Substitutions in a minibinder against a DUF806 family protein

The binder covers a surface of a Lactiplantibacillus DUF806 family protein made of one face of a helix and the strands and loops beside it. This surface mixes charged side chains with aliphatic and aromatic ones, and the binder meets it with a four-stranded sheet.

Target sequence: MTPASKVVALLKANTATLVNIDSSNIHAYKIADSDWVDNAPIILVTEIDVDTYIYGNGVAVKAYDEIQIQFYYPADYDQDMNAIEESLKVVMSKNGYHFFSIGGHAITPDTQNIIQTIKFRKSN

Starting binder sequence: SKEEAEEAFKELLEKAEEDKKKYEAKGYEYEILTDKELEVDKNGNIYLVLYSPIIIEKDGKIVKVYDKYVSARLN

Computed backbone of the complex, before any changes:
Amino acid sequence: MTPASKVVALLKANTATLVNIDSSNIHAYKIADSDWVDNAPIILVTEIDVDTYIYGNGVAVKAYDEIQIQFYYPADYDQDMNAIEESLKVVMSKNGYHFFSIGGHAITPDTQNIIQTIKFRKSN
Amino acid sequence: SKEEAEEAFKELLEKAEEDKKKYEAKGYEYEILTDKELEVDKNGNIYLVLYSPIIIEKDGKIVKVYDKYVSARLN
């Protein structure tokens, strides 16, 4: 199972902890045209392509996974976005993922969504 | 050094335990987690990273998540 797919499965298994996030709105790699909704948060999980390795006996081994989680909200979203994002951090932190970057809320120019990006890493 | 990072991490956790008591006295739930990782940068530098995620809740609702850490270069 790929790193992004593992995280999607993890989040789907923990929706009771996630605030206002529906399991059907959690995706890996891309949001298909048919999966877009205009009335709820959408979670997109992707892998960050960084060459991060530990060297042992002259052989490089990938040391950890880096995961990007993007929150897409409707442009007129009126619920507490911070509460949603903090609930996802709980699930991630309890499963050994450590956040190291939070991008801030911004509007996407093409889809007119509010987007937030949080980056996590986990040791293998 | 690794030993200096481990001692600094112990102090970090002691302070977190003190804060936990203060938060719990005010009716919060304060959870202290720990994790230990090896991280490598693009130049091959190897770091020991000691993480302490902290989860704060009140009335069953998540208030804040922190992820405190200490690190030391090993090579």
């Amino acid at each position: 199972m790929t790193p992004a797919s593992k995280v999607v499965a993890l989040l789907k298994a923990n929706t009771a902890t996630l605030v206002n996030i529906d399991s059907s709105n959690i995706h890996a790699y891309k949001i298909a045209d048919s999966d877009w909704v205009d009335n709820a948060p959408i979670i997109l999980v992707t892998e960050i392509d960084v060459d991060t390795y530990i060297y042992g006996n002259g052989v490089a081994v990938k040391a950890y996974d880096e995961i990007q989680i993007q929150f897409y909200y409707p442009a007129d979203y009126d619920q507490d976005m911070n509460a949603i994002e903090e609930s996802l951090k709980v699930v991630m932190s309890k499963n050994g993922y450590h956040f190291f970057s939070i991008g801030g809320h911004a509007i996407t120019p093409d889809t007119q969504n509010i987007i937030q990006t949080i980056k996590f890493r986990k040791s293998n | 050094s690794k030993e200096e990072a481990e001692e600094a991490f112990k102090e970090l956790l002691e302070k977190a335990e003190e804060d936990k008591k203060k938060y719990e006295a005010k009716g919060y739930e304060y959870e202290i987690l720990t994790d230990k990782e090896l991280e490598v940068d693009k130049n091959g530098n190897i770091y020991l990273v000691l993480y302490s995620p902290i989860i704060i809740e009140k009335d069953g609702k998540i208030v804040k998540v922190y992820d405190k850490y200490v690190s030391a270069r090993l090579n």

All structures and outcomes here come from a computational model and remain unverified by experiment. Each mutant is compared with the template, the best design so far. Substitutions are always in the binder.

The first mutant changes glutamate 39 to aspartate and aspartate 67 to threonine, and is computed to be unfavorable. In the template, Glu39 on strand 2 forms a salt bridge with target Arg121, and Asp67 on strand 4 hydrogen-bonds to target His98. Shortening one and neutralizing the other could weaken both links, but the mutant has no reliable pose to check.

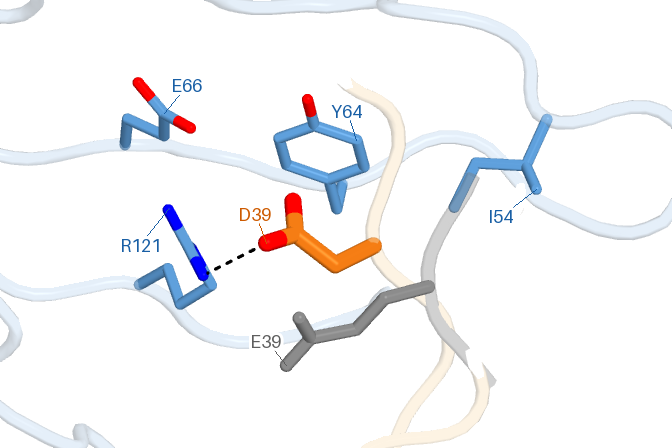
Glutamate 39 to aspartate near target Tyr64 and Arg121, with the old side chain gray, the new one orange and target residues blue. In every panel, a dashed line is a polar contact in that particular model; only those that persist from model to model count as bonds in the text.

Valine 65 to tyrosine is predicted to be highly deleterious. Val65, on strand 4, rests against target Lys89 and hydrogen-bonds through its backbone to target Glu86. The model cannot place the mutant with confidence; an aromatic ring may be too bulky so near the helix.

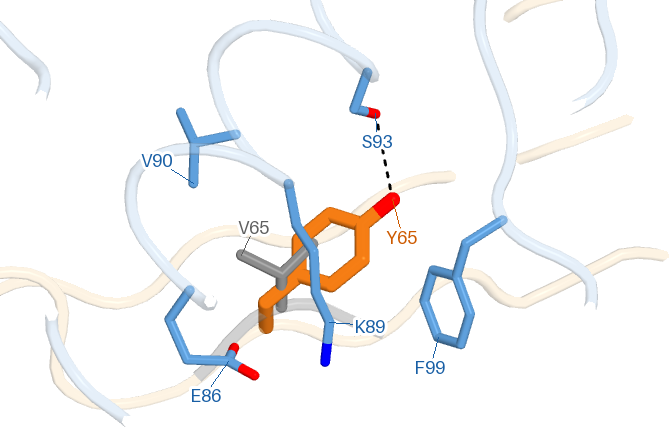
Valine 65 to tyrosine beside target Glu86, Lys89 and Val90.

Valine 65 to glutamate is also far inferior by the score, again with an uncertain pose. Glutamate might pair with target Lys89, but it also brings negative charge near target Glu86. Both replacements suggest that this site prefers a compact, nonpolar side chain.

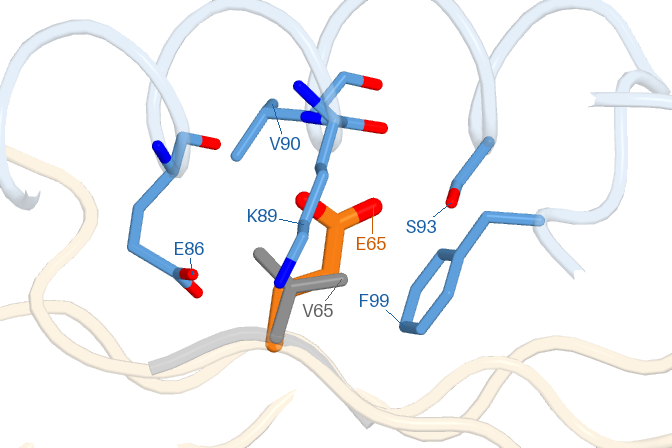
Valine 65 to glutamate, overlaid on the template's pose, near target Glu86 and Lys89.

Glutamate 57 to tyrosine is predicted to be beneficial, and this mutant becomes the template. Glu57, on strand 3, makes no lasting contact, whereas the tyrosine grazes target Val90 and Lys94. A ring plausibly suits their hydrocarbon surfaces better than a carboxylate does, though the contact is light.

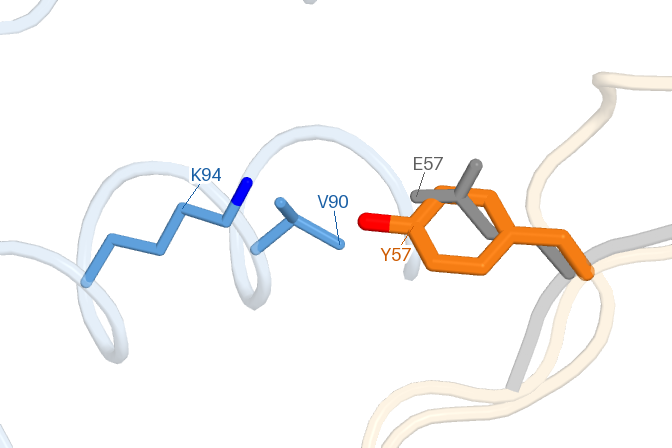
Glutamate 57 to tyrosine with target Val90 and Lys94.

Tyrosine 57 to serine, together with isoleucine 62 to valine, is predicted to destabilize the complex severely. The ring is gone, and Ile62, which lies on strand 4 against target Glu86, Ser87 and Val90, loses a carbon. Both changes may uncover the helix, but no dependable pose emerges and their effects cannot be separated.

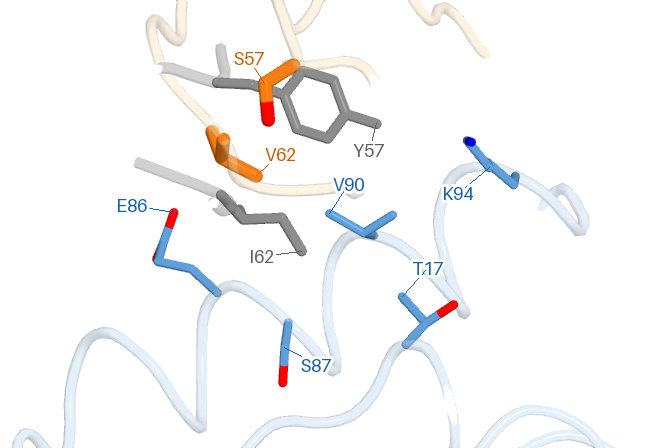
Tyrosine 57 to serine and isoleucine 62 to valine, overlaid on the template's pose, near target Glu86, Val90 and Lys94.

Changing glutamate 31 to tyrosine and glutamate 37 to valine is predicted to be neutral, so the template stays. Position 31, on strand 1, loses its salt bridge with target Lys94. Val37, on strand 2, still touches target Ser123 but lacks the glutamate's hydrogen bonds to it. Binder Glu39 trades its bridge with target Arg121 for a hydrogen bond to Ser123. These polar links seem dispensable, or else new contacts offset their loss.

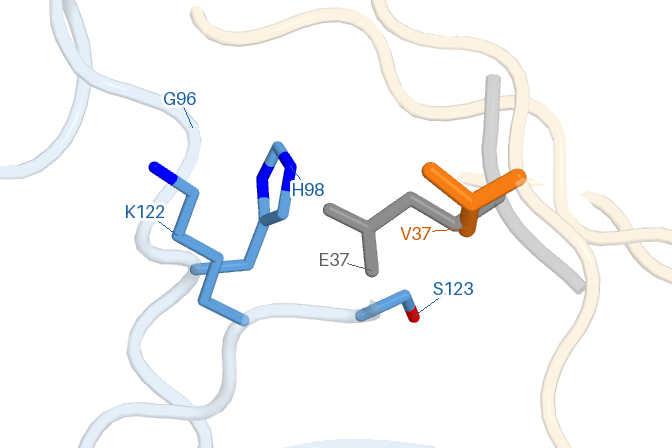
Glutamate 37 to valine near target Lys122 and Ser123.

Glutamate 37 to asparagine with leucine 38 to isoleucine is computed to be strongly favorable, and both are carried forward. Asn37 keeps contact with target Ser123 without the earlier hydrogen bonds. Leu38 had a backbone hydrogen bond to that serine; Ile38 instead brushes target Ile54, Ala63 and Tyr64. These contacts hardly explain so large a gain. Isoleucine's branched side chain may steady strand 2, but neither substitution is tested alone.

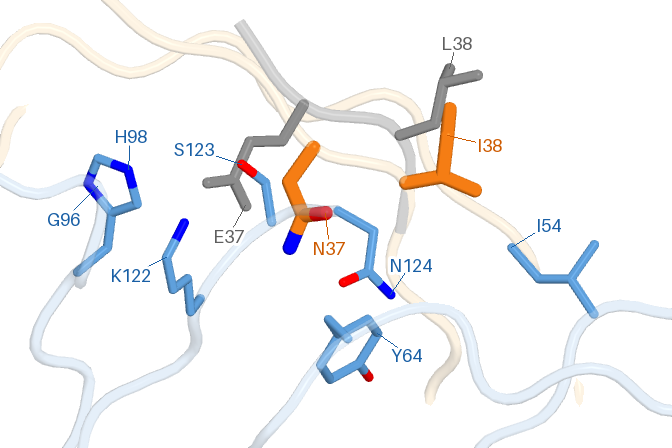
Glutamate 37 to asparagine and leucine 38 to isoleucine among target Ile54, Tyr64 and Ser123.

The mutant with proline 53 to tyrosine and isoleucine 62 to leucine is predicted to be very damaging. Pro53, on strand 3, sits against target Ser93 and His98, where a tyrosine may not fit, and leucine alters the shape presented to target Val90. The binder's placement becomes uncertain, and either change could be responsible.

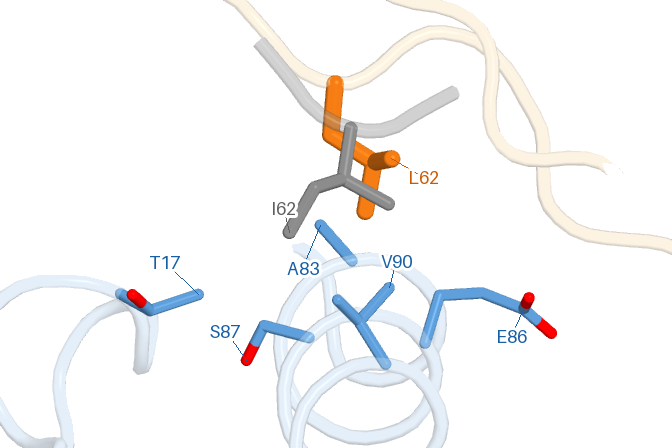
Isoleucine 62 to leucine near target Glu86, Ser87 and Val90.

Lysine 64 to tyrosine, on strand 4, is inferior by the score. Old and new side chains alike only skim target Glu86. The contacts show no clear cause, although losing a positive charge near that acid may matter.

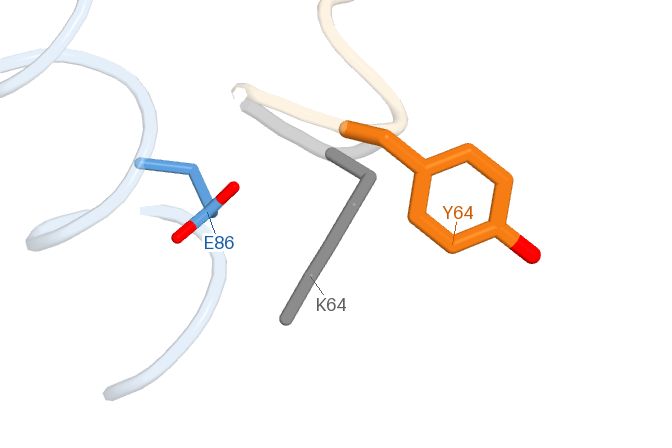
Lysine 64 to tyrosine beside target Glu86.

Tyrosine 51 to tryptophan plus aspartate 67 to threonine is computed to be highly unfavorable. On strand 3, Trp51 leans on target His98 as the tyrosine did. Thr67 still touches target Phe99 but loses both the hydrogen bond and the packing with His98. That loss is a plausible cause, though the larger ring may contribute.

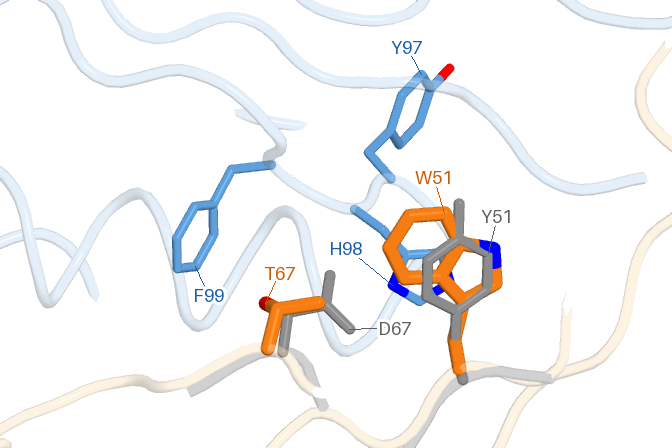
Tyrosine 51 to tryptophan and aspartate 67 to threonine around target His98 and Phe99.

Leucine 33 to isoleucine, on strand 1, is predicted to be tolerated, with no real gain, and is not kept. Both isomers lie against target Lys94, whose hydrocarbon stem apparently accepts either shape.

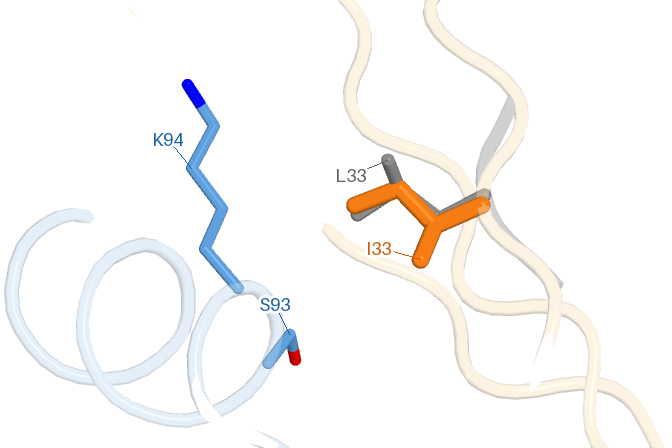
Leucine 33 to isoleucine near target Ser93 and Lys94.

Asparagine 37 to glutamine with isoleucine 62 to valine is predicted to be neutral, leaving the template unchanged. The longer amide adds hydrogen bonds to target Gly96 and Ser123, and Val62 retains the helix contacts of Ile62. However, binder Lys64 approaches the like charge of target Lys89, and binder Glu39 stops touching target Tyr64. Gains and losses may cancel: more hydrogen bonds need not make a better design.

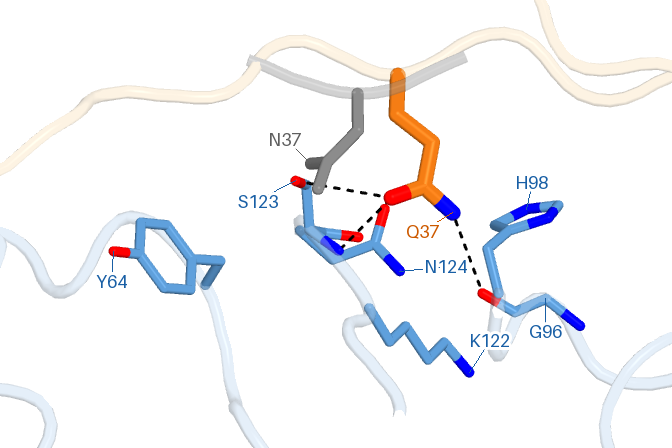
Asparagine 37 to glutamine near target Gly96 and Ser123.

With aspartate 35 to arginine, the complex is predicted to be greatly destabilized. Asp35, on strand 2, touches and hydrogen-bonds to target His98. Arginine reverses the charge and replaces a short acceptor with a long donor, which probably disrupts this pairing, though the model settles on no convincing pose.

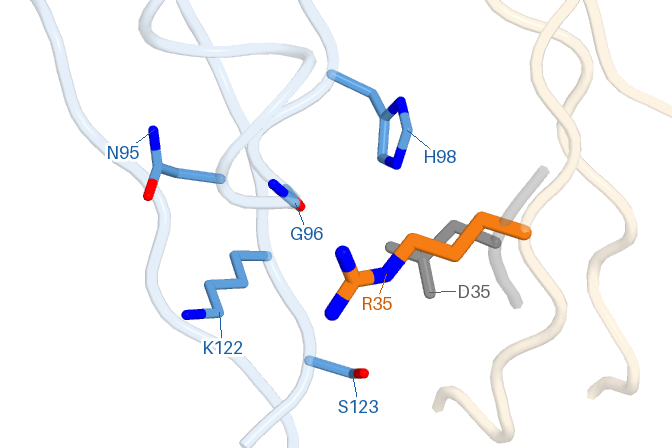
Aspartate 35 to arginine near target His98 and Lys122.

Serine 52 to alanine is superior by the score and enters the template. Neither residue, on strand 3, makes a persistent target contact, and neighboring binder Pro53 loses its contact with target Ser93. The interface does not explain the gain; alanine may pack better within the binder itself.

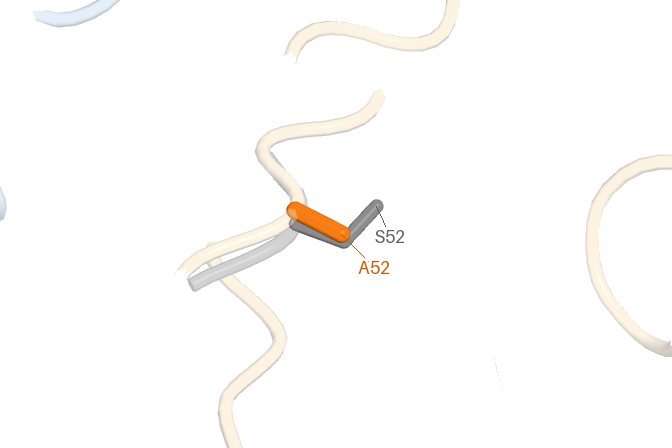
Serine 52 to alanine, with no target residue close enough to draw.

Isoleucine 38 to methionine is predicted to be deleterious. Both side chains rest on target Ile54, and binder Pro53 gains contact with target His98, so no lost contact accounts for the result. Flexible methionine may support the strand less well than isoleucine.

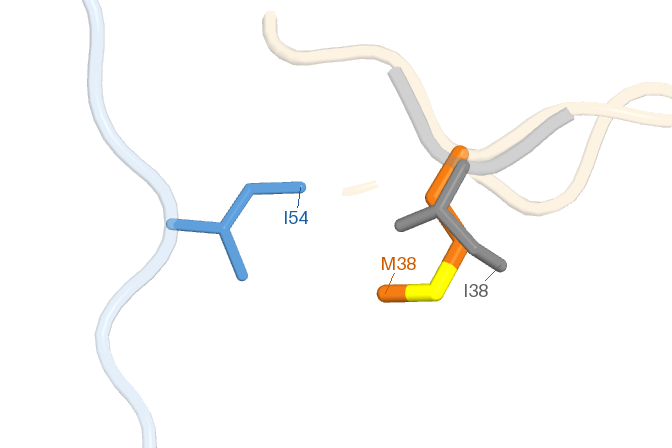
Isoleucine 38 to methionine against target Ile54.

Leucine 33 to isoleucine combined with aspartate 67 to serine is far inferior by the score. Ile33 still meets target Lys94. Ser67 touches target Phe99 but gives up the aspartate's hydrogen bonds to target His98 and the Phe99 backbone, while binder Ile46 leaves target Ile54. Since Ile33 alone is neutral on an earlier template, losing the carboxylate is the likelier cause.

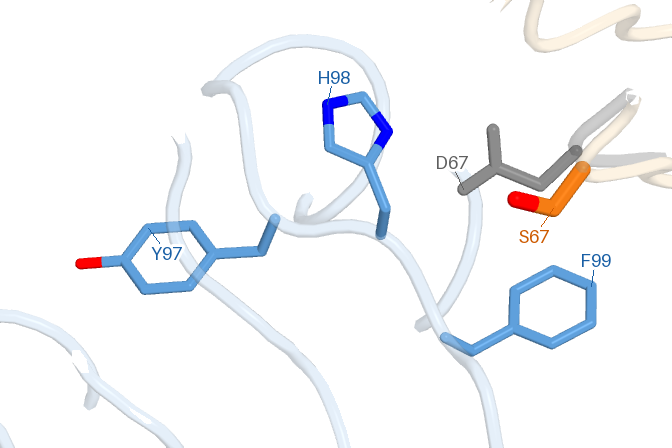
Aspartate 67 to serine beside target His98 and Phe99.

The best design overall is the Ala52 mutant, which also carries Asn37, Ile38 and Tyr57. It is far superior to the start by the score, and its interface is confidently predicted. In this model, Tyr57 hydrogen-bonds to target Lys94, and Asn37 to the backbone of target Asn124.

Final binder sequence: SKEEAEEAFKELLEKAEEDKKKYEAKGYEYEILTDKNIEVDKNGNIYLVLYAPIIIYKDGKIVKVYDKYVSARLN

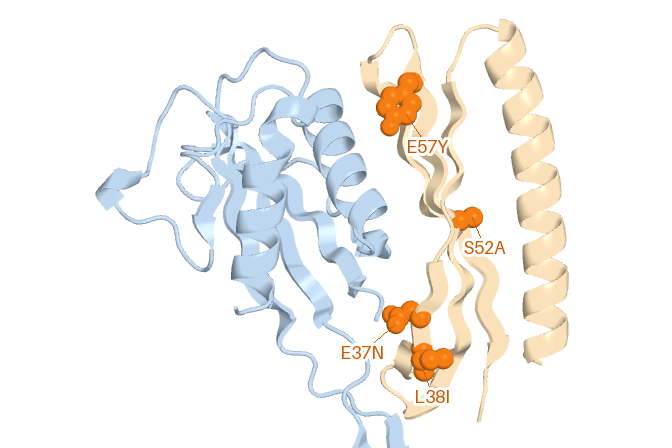
The final complex, with the target pale blue, the binder pale orange and side chains differing from the start as orange spheres.

Against this target, the predictions favor short acidic side chains at binder positions 35 and 67, hydrogen-bonding to target His98, with binder Tyr51 alongside. Every mutant that replaces either aspartate fares worse, although position 67 is never changed alone. On the target helix around Val90 and Lys94, they favor aliphatic residues at binder positions 33, 55, 62 and 65, with tyrosine at 57. Toward target Ile54 and Ser123, they favor binder Ile38 paired with an amide at 37, while alanine suits position 52. The salt bridges from binder Glu31 and Glu39 appear less critical. The predictions argue against a ring or an acid at binder position 65, arginine at 35, a small hydroxyl residue at 67, methionine at 38 and tyrosine at 64, and suggest caution with added bulk at 51 and 53.